Engineer: The surface to be covered lies on human Mucin-6 (MUC6): a set of strands rich in hydrophobic side chains, with charged residues and loops alongside.

The target sequence is: GHCSLEGGSFVTTFDARPYRFHGTCTYILLQSPQLPEDGALMAVYDKSGVSHSETSLVAVVYLSRQDKIVISQDEVVTNNGEAKWLPYKTRNITVFRQTSTHLQMATSFGLELVVQLRPIFQAYVTVGPQFRGQTRGLCGNFNGDTTDDFTTSMGIAEGTASLFVDSWRAGNCPAALERETDPCS

The starting design, a 91-residue minibinder, is: GSEELFERAKELIRRAIEAARRGDFEEAKRLLDEAFKLIEEAARRGLDEELIEALRYAAKLVREGIEAGNPRLIRLAEYILMIVYWEVERR

In silico complex, binder last:
Amino acid sequence: GHCSLEGGSFVTTFDARPYRFHGTCTYILLQSPQLPEDGALMAVYDKSGVSHSETSLVAVVYLSRQDKIVISQDEVVTNNGEAKWLPYKTRNITVFRQTSTHLQMATSFGLELVVQLRPIFQAYVTVGPQFRGQTRGLCGNFNGDTTDDFTTSMGIAEGTASLFVDSWRAGNCPAALERETDPCS
Amino acid sequence: GSEELFERAKELIRRAIEAARRGDFEEAKRLLDEAFKLIEEAARRGLDEELIEALRYAAKLVREGIEAGNPRLIRLAEYILMIVYWEVERR
Repeated sequence: GHCSLEGGSFVTTFDARPYRFHGTCTYILLQSPQLPEDGALMAVYDKSGVSHSETSLVAVVYLSRQDKIVISQDEVVTNNGEAKWLPYKTRNITVFRQTSTHLQMATSFGLELVVQLRPIFQAYVTVGPQFRGQTRGLCGNFNGDTTDDFTTSMGIAEGTASLFVDSWRAGNCPAALERETDPCS
Repeated sequence: GSEELFERAKELIRRAIEAARRGDFEEAKRLLDEAFKLIEEAARRGLDEELIEALRYAAKLVREGIEAGNPRLIRLAEYILMIVYWEVERR
């Protein structure tokens, strides 16, 4: 299964359903029982241009009980808050420079992440067949049916990307100041 | 409780990052000093060592970023703090 995160906040799910959203938060891309140690893959989006509605990917995060790997648009890779020189390896995960413009996170559990650093920060998620029907998040449920790929964190299939994406928020949004009318709140 | 200390330390670090971004380095340093105190108290009470280390490192990065004039370190601290928020919410 293939899920992509491309410029202008475009996403294509594991079931090949494309959508776009405008958000400045951290979102869950992929959760699955197939990821060890309660693993999750997350994406961070922020404002990317002069238009108030333009957002883009600025970091991808793999989070588990043992590893908290951040790959950022400024080409820094950290694990558990420490910057790492590549190639970087744990027992189950290897992060390395695939080309001058791409990094790869390879795993022993069927998840592969390729991050394009230049010219635009983009991400490509590949999962093995054991994930079929067992994924949740912005990459969809990988069940071969695009009609329920917009399933929210509460298990409700939505018809619009915006409600679906909002349900997968995973933390504080870094861009709160663009809507601030009360400087003390 | 020790959870309250941890939550207060997280908020202090977030506020320190905001202060540093607007150039209010005295306020940022004051907030970090208080955050370090709460982090160490939470550590003594046996909170999750991994989360405690993440907060220590985030606070250290903000301080170093201010002292070196390096906004990349402050941004890295923000990513670390985001991970801490997510880890708490997962539970």

Analyst: All structures and outcomes here are computed predictions rather than measurements, and real binding may differ.

Engineer: The first trial is S2→P in binder helix 1, with R72→K/E78→R/I83→V in helix 4. The starting design, our baseline, has no reliable placement, so its contacts are unknown. True or false: the variant is predicted to bind less well.

Analyst: False; it is predicted to fare just as poorly. It finds no definite position either, and the baseline stays.

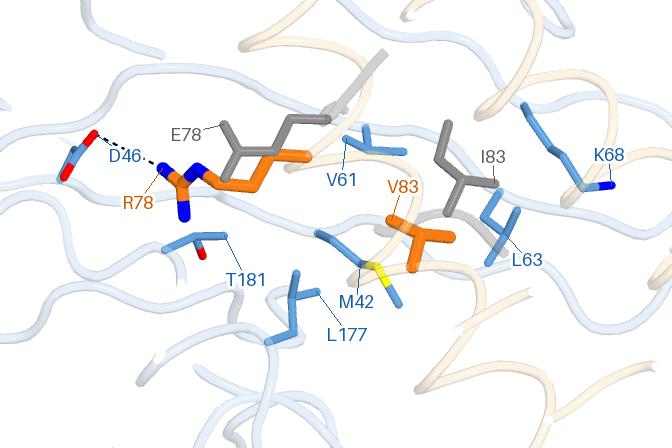
I83→V/E78→R with target M42, D46, V61, L63 and K68, showing old side chains in gray, new ones in orange and target residues in blue. Dashes in these pictures mark polar contacts in a single prediction; a bond that most other predictions lack is treated as absent in the text.

Engineer: If R72→K/L76→V were made in helix 4, again without known contacts, would you predict a stronger or weaker binder?

Analyst: Neither; it is comparably poor. Exchanging one positive residue for another and shortening the leucine leaves the placement unresolved.

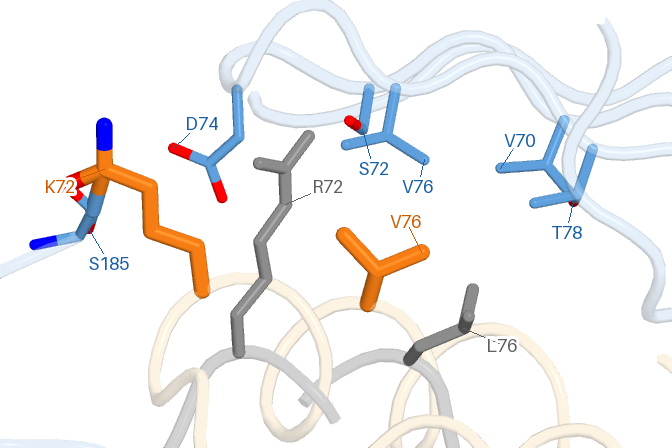
R72→K/L76→V with target V70, S72, D74, V76 and T78.

Engineer: Would one anticipate weaker predicted binding from R72→K/A77→V/Y79→W, in the same helix?

Analyst: No, equally poor binding is predicted. The added hydrophobic bulk yields no settled interface.

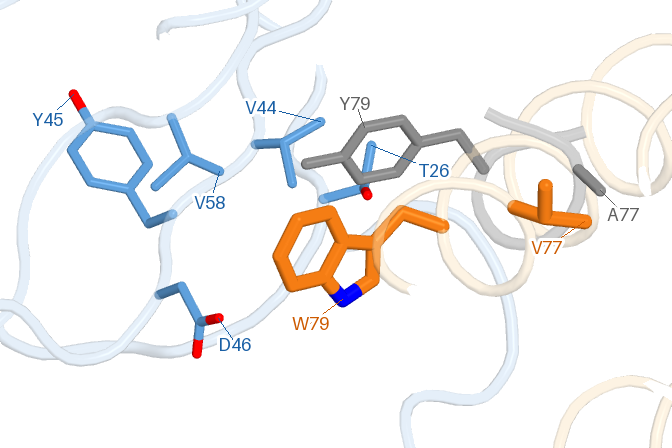
Y79→W/A77→V with target T26, V44, D46 and V58, the old binder overlaid on the new pose.

Engineer: True or false: with L76→Q/I83→W, also in helix 4, predicted binding falls below that of the unplaced baseline.

Analyst: False; the prediction is just as poor, with no dependable contacts to interpret.

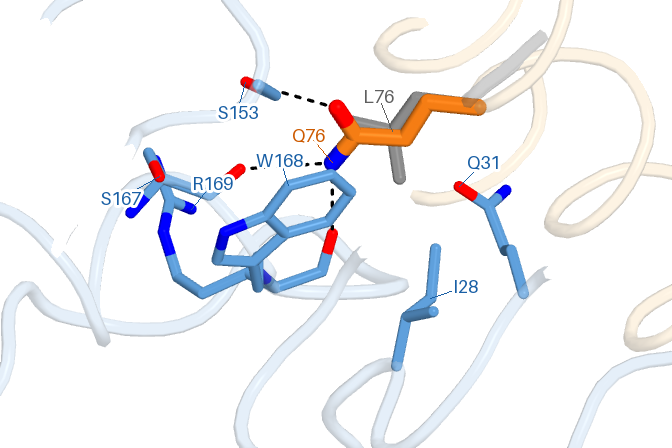
L76→Q with target I28, Q31, W168 and R169, the old binder overlaid on the new pose.

Engineer: If R14→D in helix 1 joined R72→K/E78→R/Y79→W, would predicted binding be stronger or weaker?

Analyst: Neither. The pose remains uncertain, and the starting design is still the baseline.

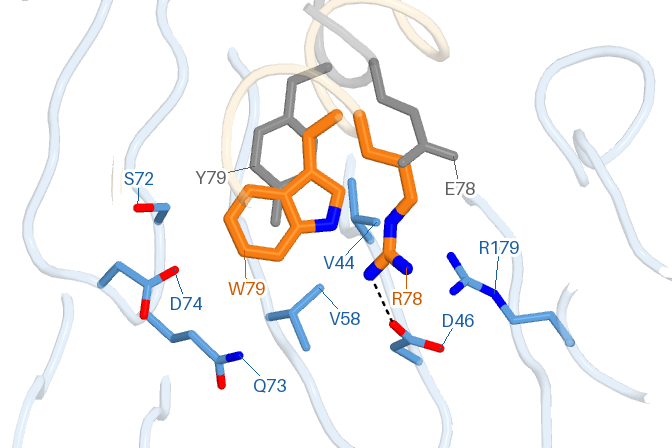
Y79→W/E78→R with target V44, D46, V58, S72 and D74.

Engineer: Take R14→D/E18→Y in helix 1 with R72→K/M82→L in helix 4, all at positions without known contacts. Is this variant expected to bind less well than the baseline?

Analyst: No, far better binding is predicted, and this becomes the baseline. The binder now has a definite pose. Its L82 rests against target T26 and V61, K72 lies against target D74, and Y18 grazes target A175, while D14 has no consistent partner. Leucine plausibly suits that strand surface and lysine its acidic neighbour, but this trial cannot divide the credit.

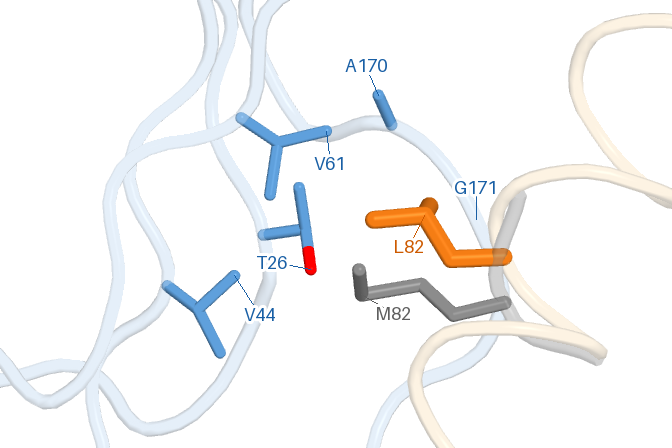
M82→L with target T26, V44, V61, A170 and G171.

Engineer: Binder E78, in helix 4, makes no lasting target contact. True or false: E78→L weakens predicted binding.

Analyst: False; predicted binding is about the same, and the baseline stays. Leucine finds no partner either, suggesting that the negative charge here matters little in this pose.

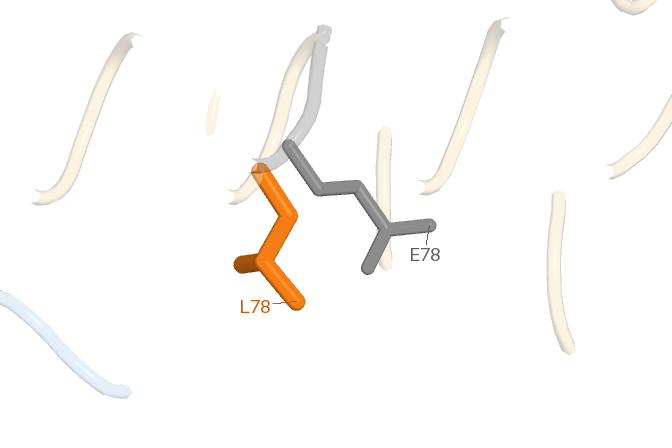
E78→L, with no target residue near enough to be drawn.

Engineer: If Y18→E restored the original helix 1 glutamate, replacing the ring that grazes target A175, would you predict a stronger or weaker binder?

Analyst: Weaker, so Y18 stays. The placement becomes unreliable again. This lone reversal shows that tyrosine contributes to the modelled gain, although so light a contact does not explain why.

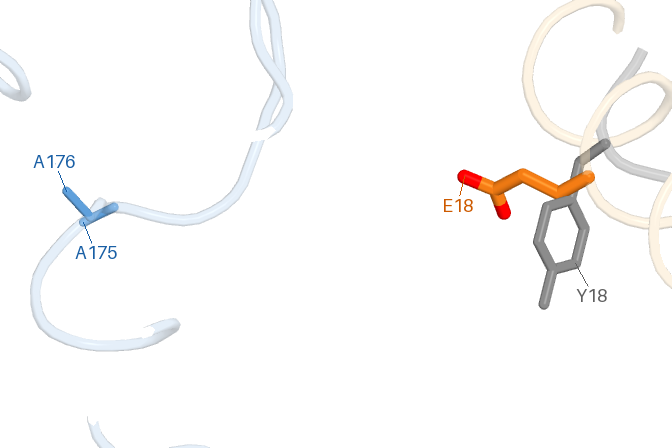
Y18→E with target A175 and A176.

Engineer: In helix 4, E78 lacks a regular partner and I83 sits against target L63 and K68. Would one anticipate weaker predicted binding from E78→R/I83→V?

Analyst: Yes, predicted binding is probably weaker, and neither is kept. R78 forms a salt bridge with target D46, hydrogen-bonds to the backbone of target T24 and Y45, and meets target P174. But V83 loses target L63, and binder Y79 loses target S72. The lost packing may outweigh the new polar contacts.

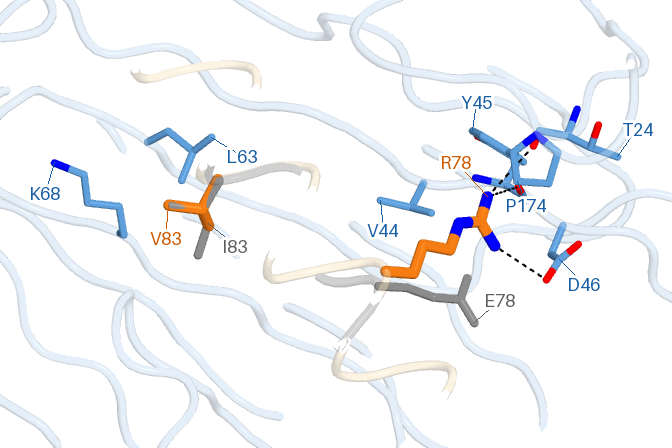
I83→V/E78→R with target T24, Y45, D46, L63, K68 and P174.

Engineer: Next is L76→V/A77→V/L82→T in helix 4. Of these, only L82 consistently touches the target, at T26 and V61. True or false: the variant is predicted to bind less well.

Analyst: False; it is predicted to bind far better and becomes the baseline. The pose shifts. Binder V76 nestles against the target's V70, V76 and T78, T82 meets target P174, and V77 has no regular contact. Binder Y79 leaves target V70 and S72 and gains V44, while binder Y57 hydrogen-bonds to the backbone of target N80. Smaller side chains at 76 and 82 may let the helix seat better on the strands, though no substitution is isolated.

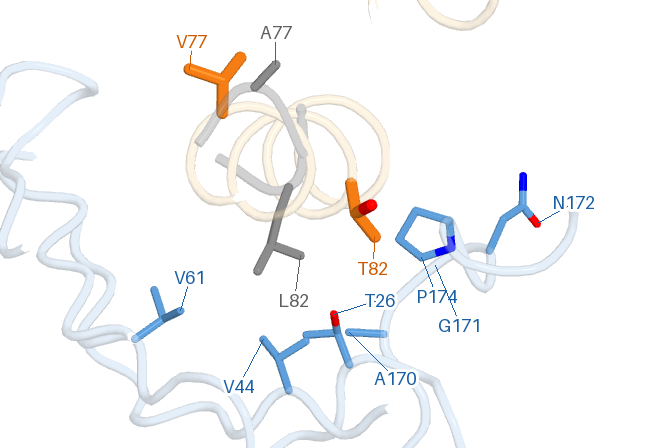
L82→T/A77→V with target T26, V44, V61 and P174.

Engineer: Now binder E78 brushes target P174 and A175, and I83 lies against target M42, V61 and L63. If E78→R/I83→V were made on this baseline, would predicted binding be stronger or weaker?

Analyst: Weaker, so the baseline holds. R78 reaches target P174 and L177, while V83 keeps target M42 and L63 but loses V61. In both poses valine, a carbon smaller than isoleucine, gives up a hydrophobic partner. That is a plausible cause, but arginine may share the responsibility.

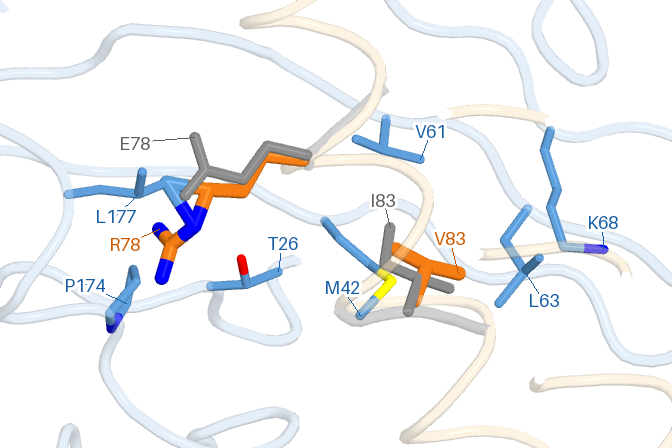
I83→V/E78→R with target M42, V61, L63, P174 and L177.

Engineer: Consider V77→A/Y79→W/T82→Q in helix 4. V77 has no stable target contact, Y79 covers target V44, V58 and A59, and T82 meets target P174. Would this variant be expected to bind less well?

Analyst: Yes, predicted binding is far weaker, and none is kept. The pose is different. W79 retains the tyrosine's partners and adds target V70, A77 has no partner, and Q82 only skims target A170 through C173 and R179. The longer polar glutamine may fit poorly beside that loop, or alanine may support the helix less well; the effects cannot be separated here.

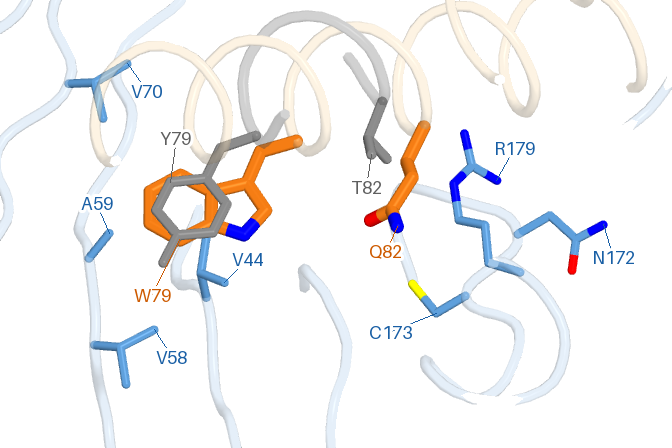
Y79→W/T82→Q with target V44, V58, A59, V70, N172 and R179.

Engineer: Binder R21, in helix 1, has no persistent target contact, and L61, in helix 3, lightly touches target N80 and G81. True or false: with R21→H/L61→H, predicted binding declines.

Analyst: True, and by a large margin, so the baseline stays. The binder can no longer be placed reliably. Those sparse contacts do not explain it; perhaps histidine disturbs the binder's own helices.

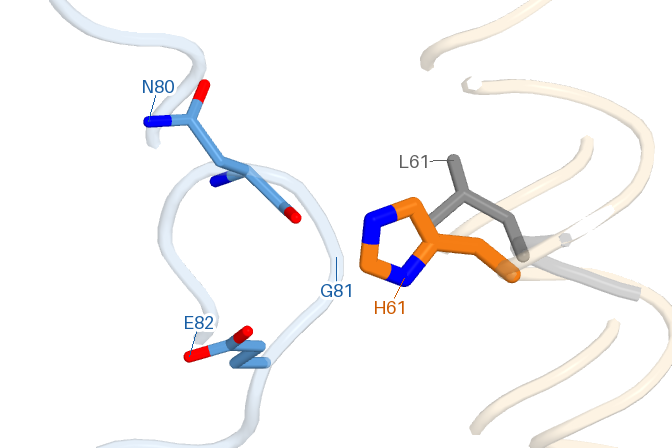
L61→H with target N80, G81 and E82.

Engineer: In helix 4, Y79 covers target V44, V58 and A59, I80 touches target V70, and T82 meets target P174. If Y79→W/I80→L/T82→V were made, would you predict a stronger or weaker binder?

Analyst: Stronger, and it becomes the baseline. W79 keeps the tyrosine's partners and extends to target V70 and S72. L80 touches target K68 as well as V70, while V82 just brushes target T26 and A170 through N172. Binder R75 gains a salt bridge with target D46, though Y57 loses its hydrogen bond. The broader ring probably covers the hydrophobic strands more fully. Yet tryptophan also appears in trials that bring no gain, so any benefit seems to depend on its neighbours.

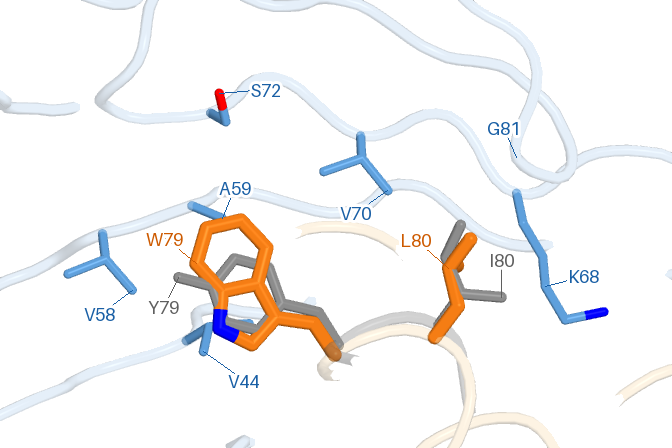
Y79→W/I80→L with target V44, V58, A59, K68, V70 and S72.

Engineer: Also in helix 4, K72 lies against target D74 and V76, and W86 against target I28, M42, A170 and G171. Would one anticipate weaker predicted binding from K72→N/W86→Q?

Analyst: Yes, the variant is expected to bind far less well, and both are dropped. No dependable pose remains. Removing a positive charge beside an aspartate and a large ring from a hydrophobic patch may loosen both ends of the helix, though either loss could dominate.

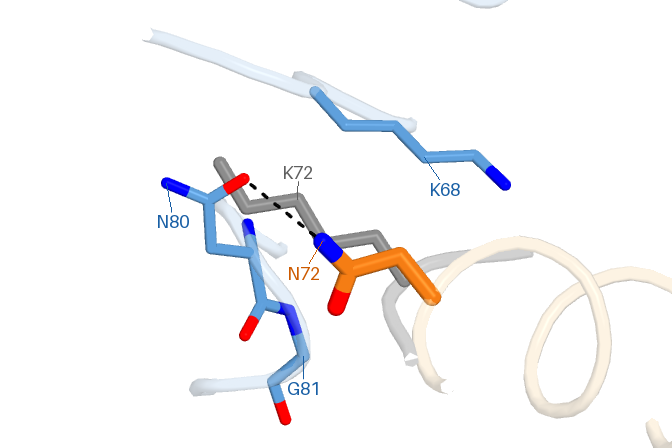
K72→N with target K68, N80 and G81, the old binder overlaid on the new pose.

Engineer: Which design comes out best overall?

Analyst: The one carrying R14→D/E18→Y/R72→K/L76→V/A77→V/Y79→W/I80→L/M82→V. It has a confidently modelled interface and is predicted to bind far better than the start.

Its sequence is: GSEELFERAKELIDRAIYAARRGDFEEAKRLLDEAFKLIEEAARRGLDEELIEALRYAAKLVREGIEAGNPKLIRVVEWLLVIVYWEVERR

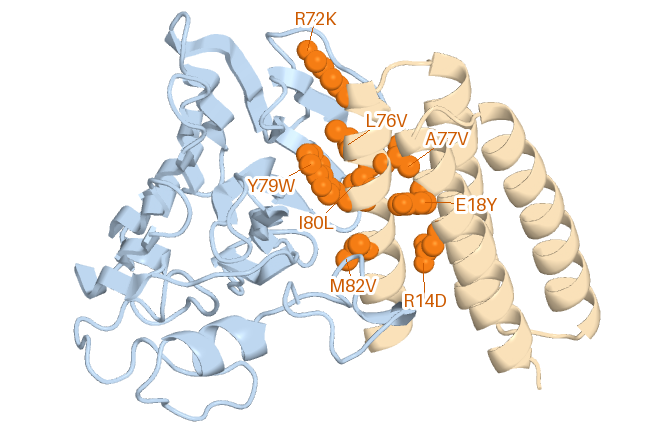
The whole final complex, with the target pale blue, the binder pale orange and side chains that differ from the start as orange spheres.

Engineer: What does this target want from a binder, then?

Analyst: The predictions favor a hydrophobic face on helix 4 laid across the target's strands. That means a compact valine at binder position 76 against target V70 and T78, and a broad aromatic at 79 over target V44, V58, A59 and V70. Aliphatic residues follow, with leucine at 80 against target K68 and V70, and isoleucine at 83 against target M42 and V61. Tryptophan at 86 covers target I28, M42 and the nearby loop.

Complementary charges border that face: binder K72 by target D74, R75 with target D46 and D74, and E87 with target K68. The predictions also favor tyrosine over glutamate at binder position 18, and the best designs have a small branched residue at 82.

They argue against glutamate's return at 18 and against the combinations K72→N/W86→Q, R21→H/L61→H, V77→A/Y79→W/T82→Q and E78→R/I83→V. That last pair suggests avoiding new contacts at the edge when they come with less hydrophobic packing in the centre.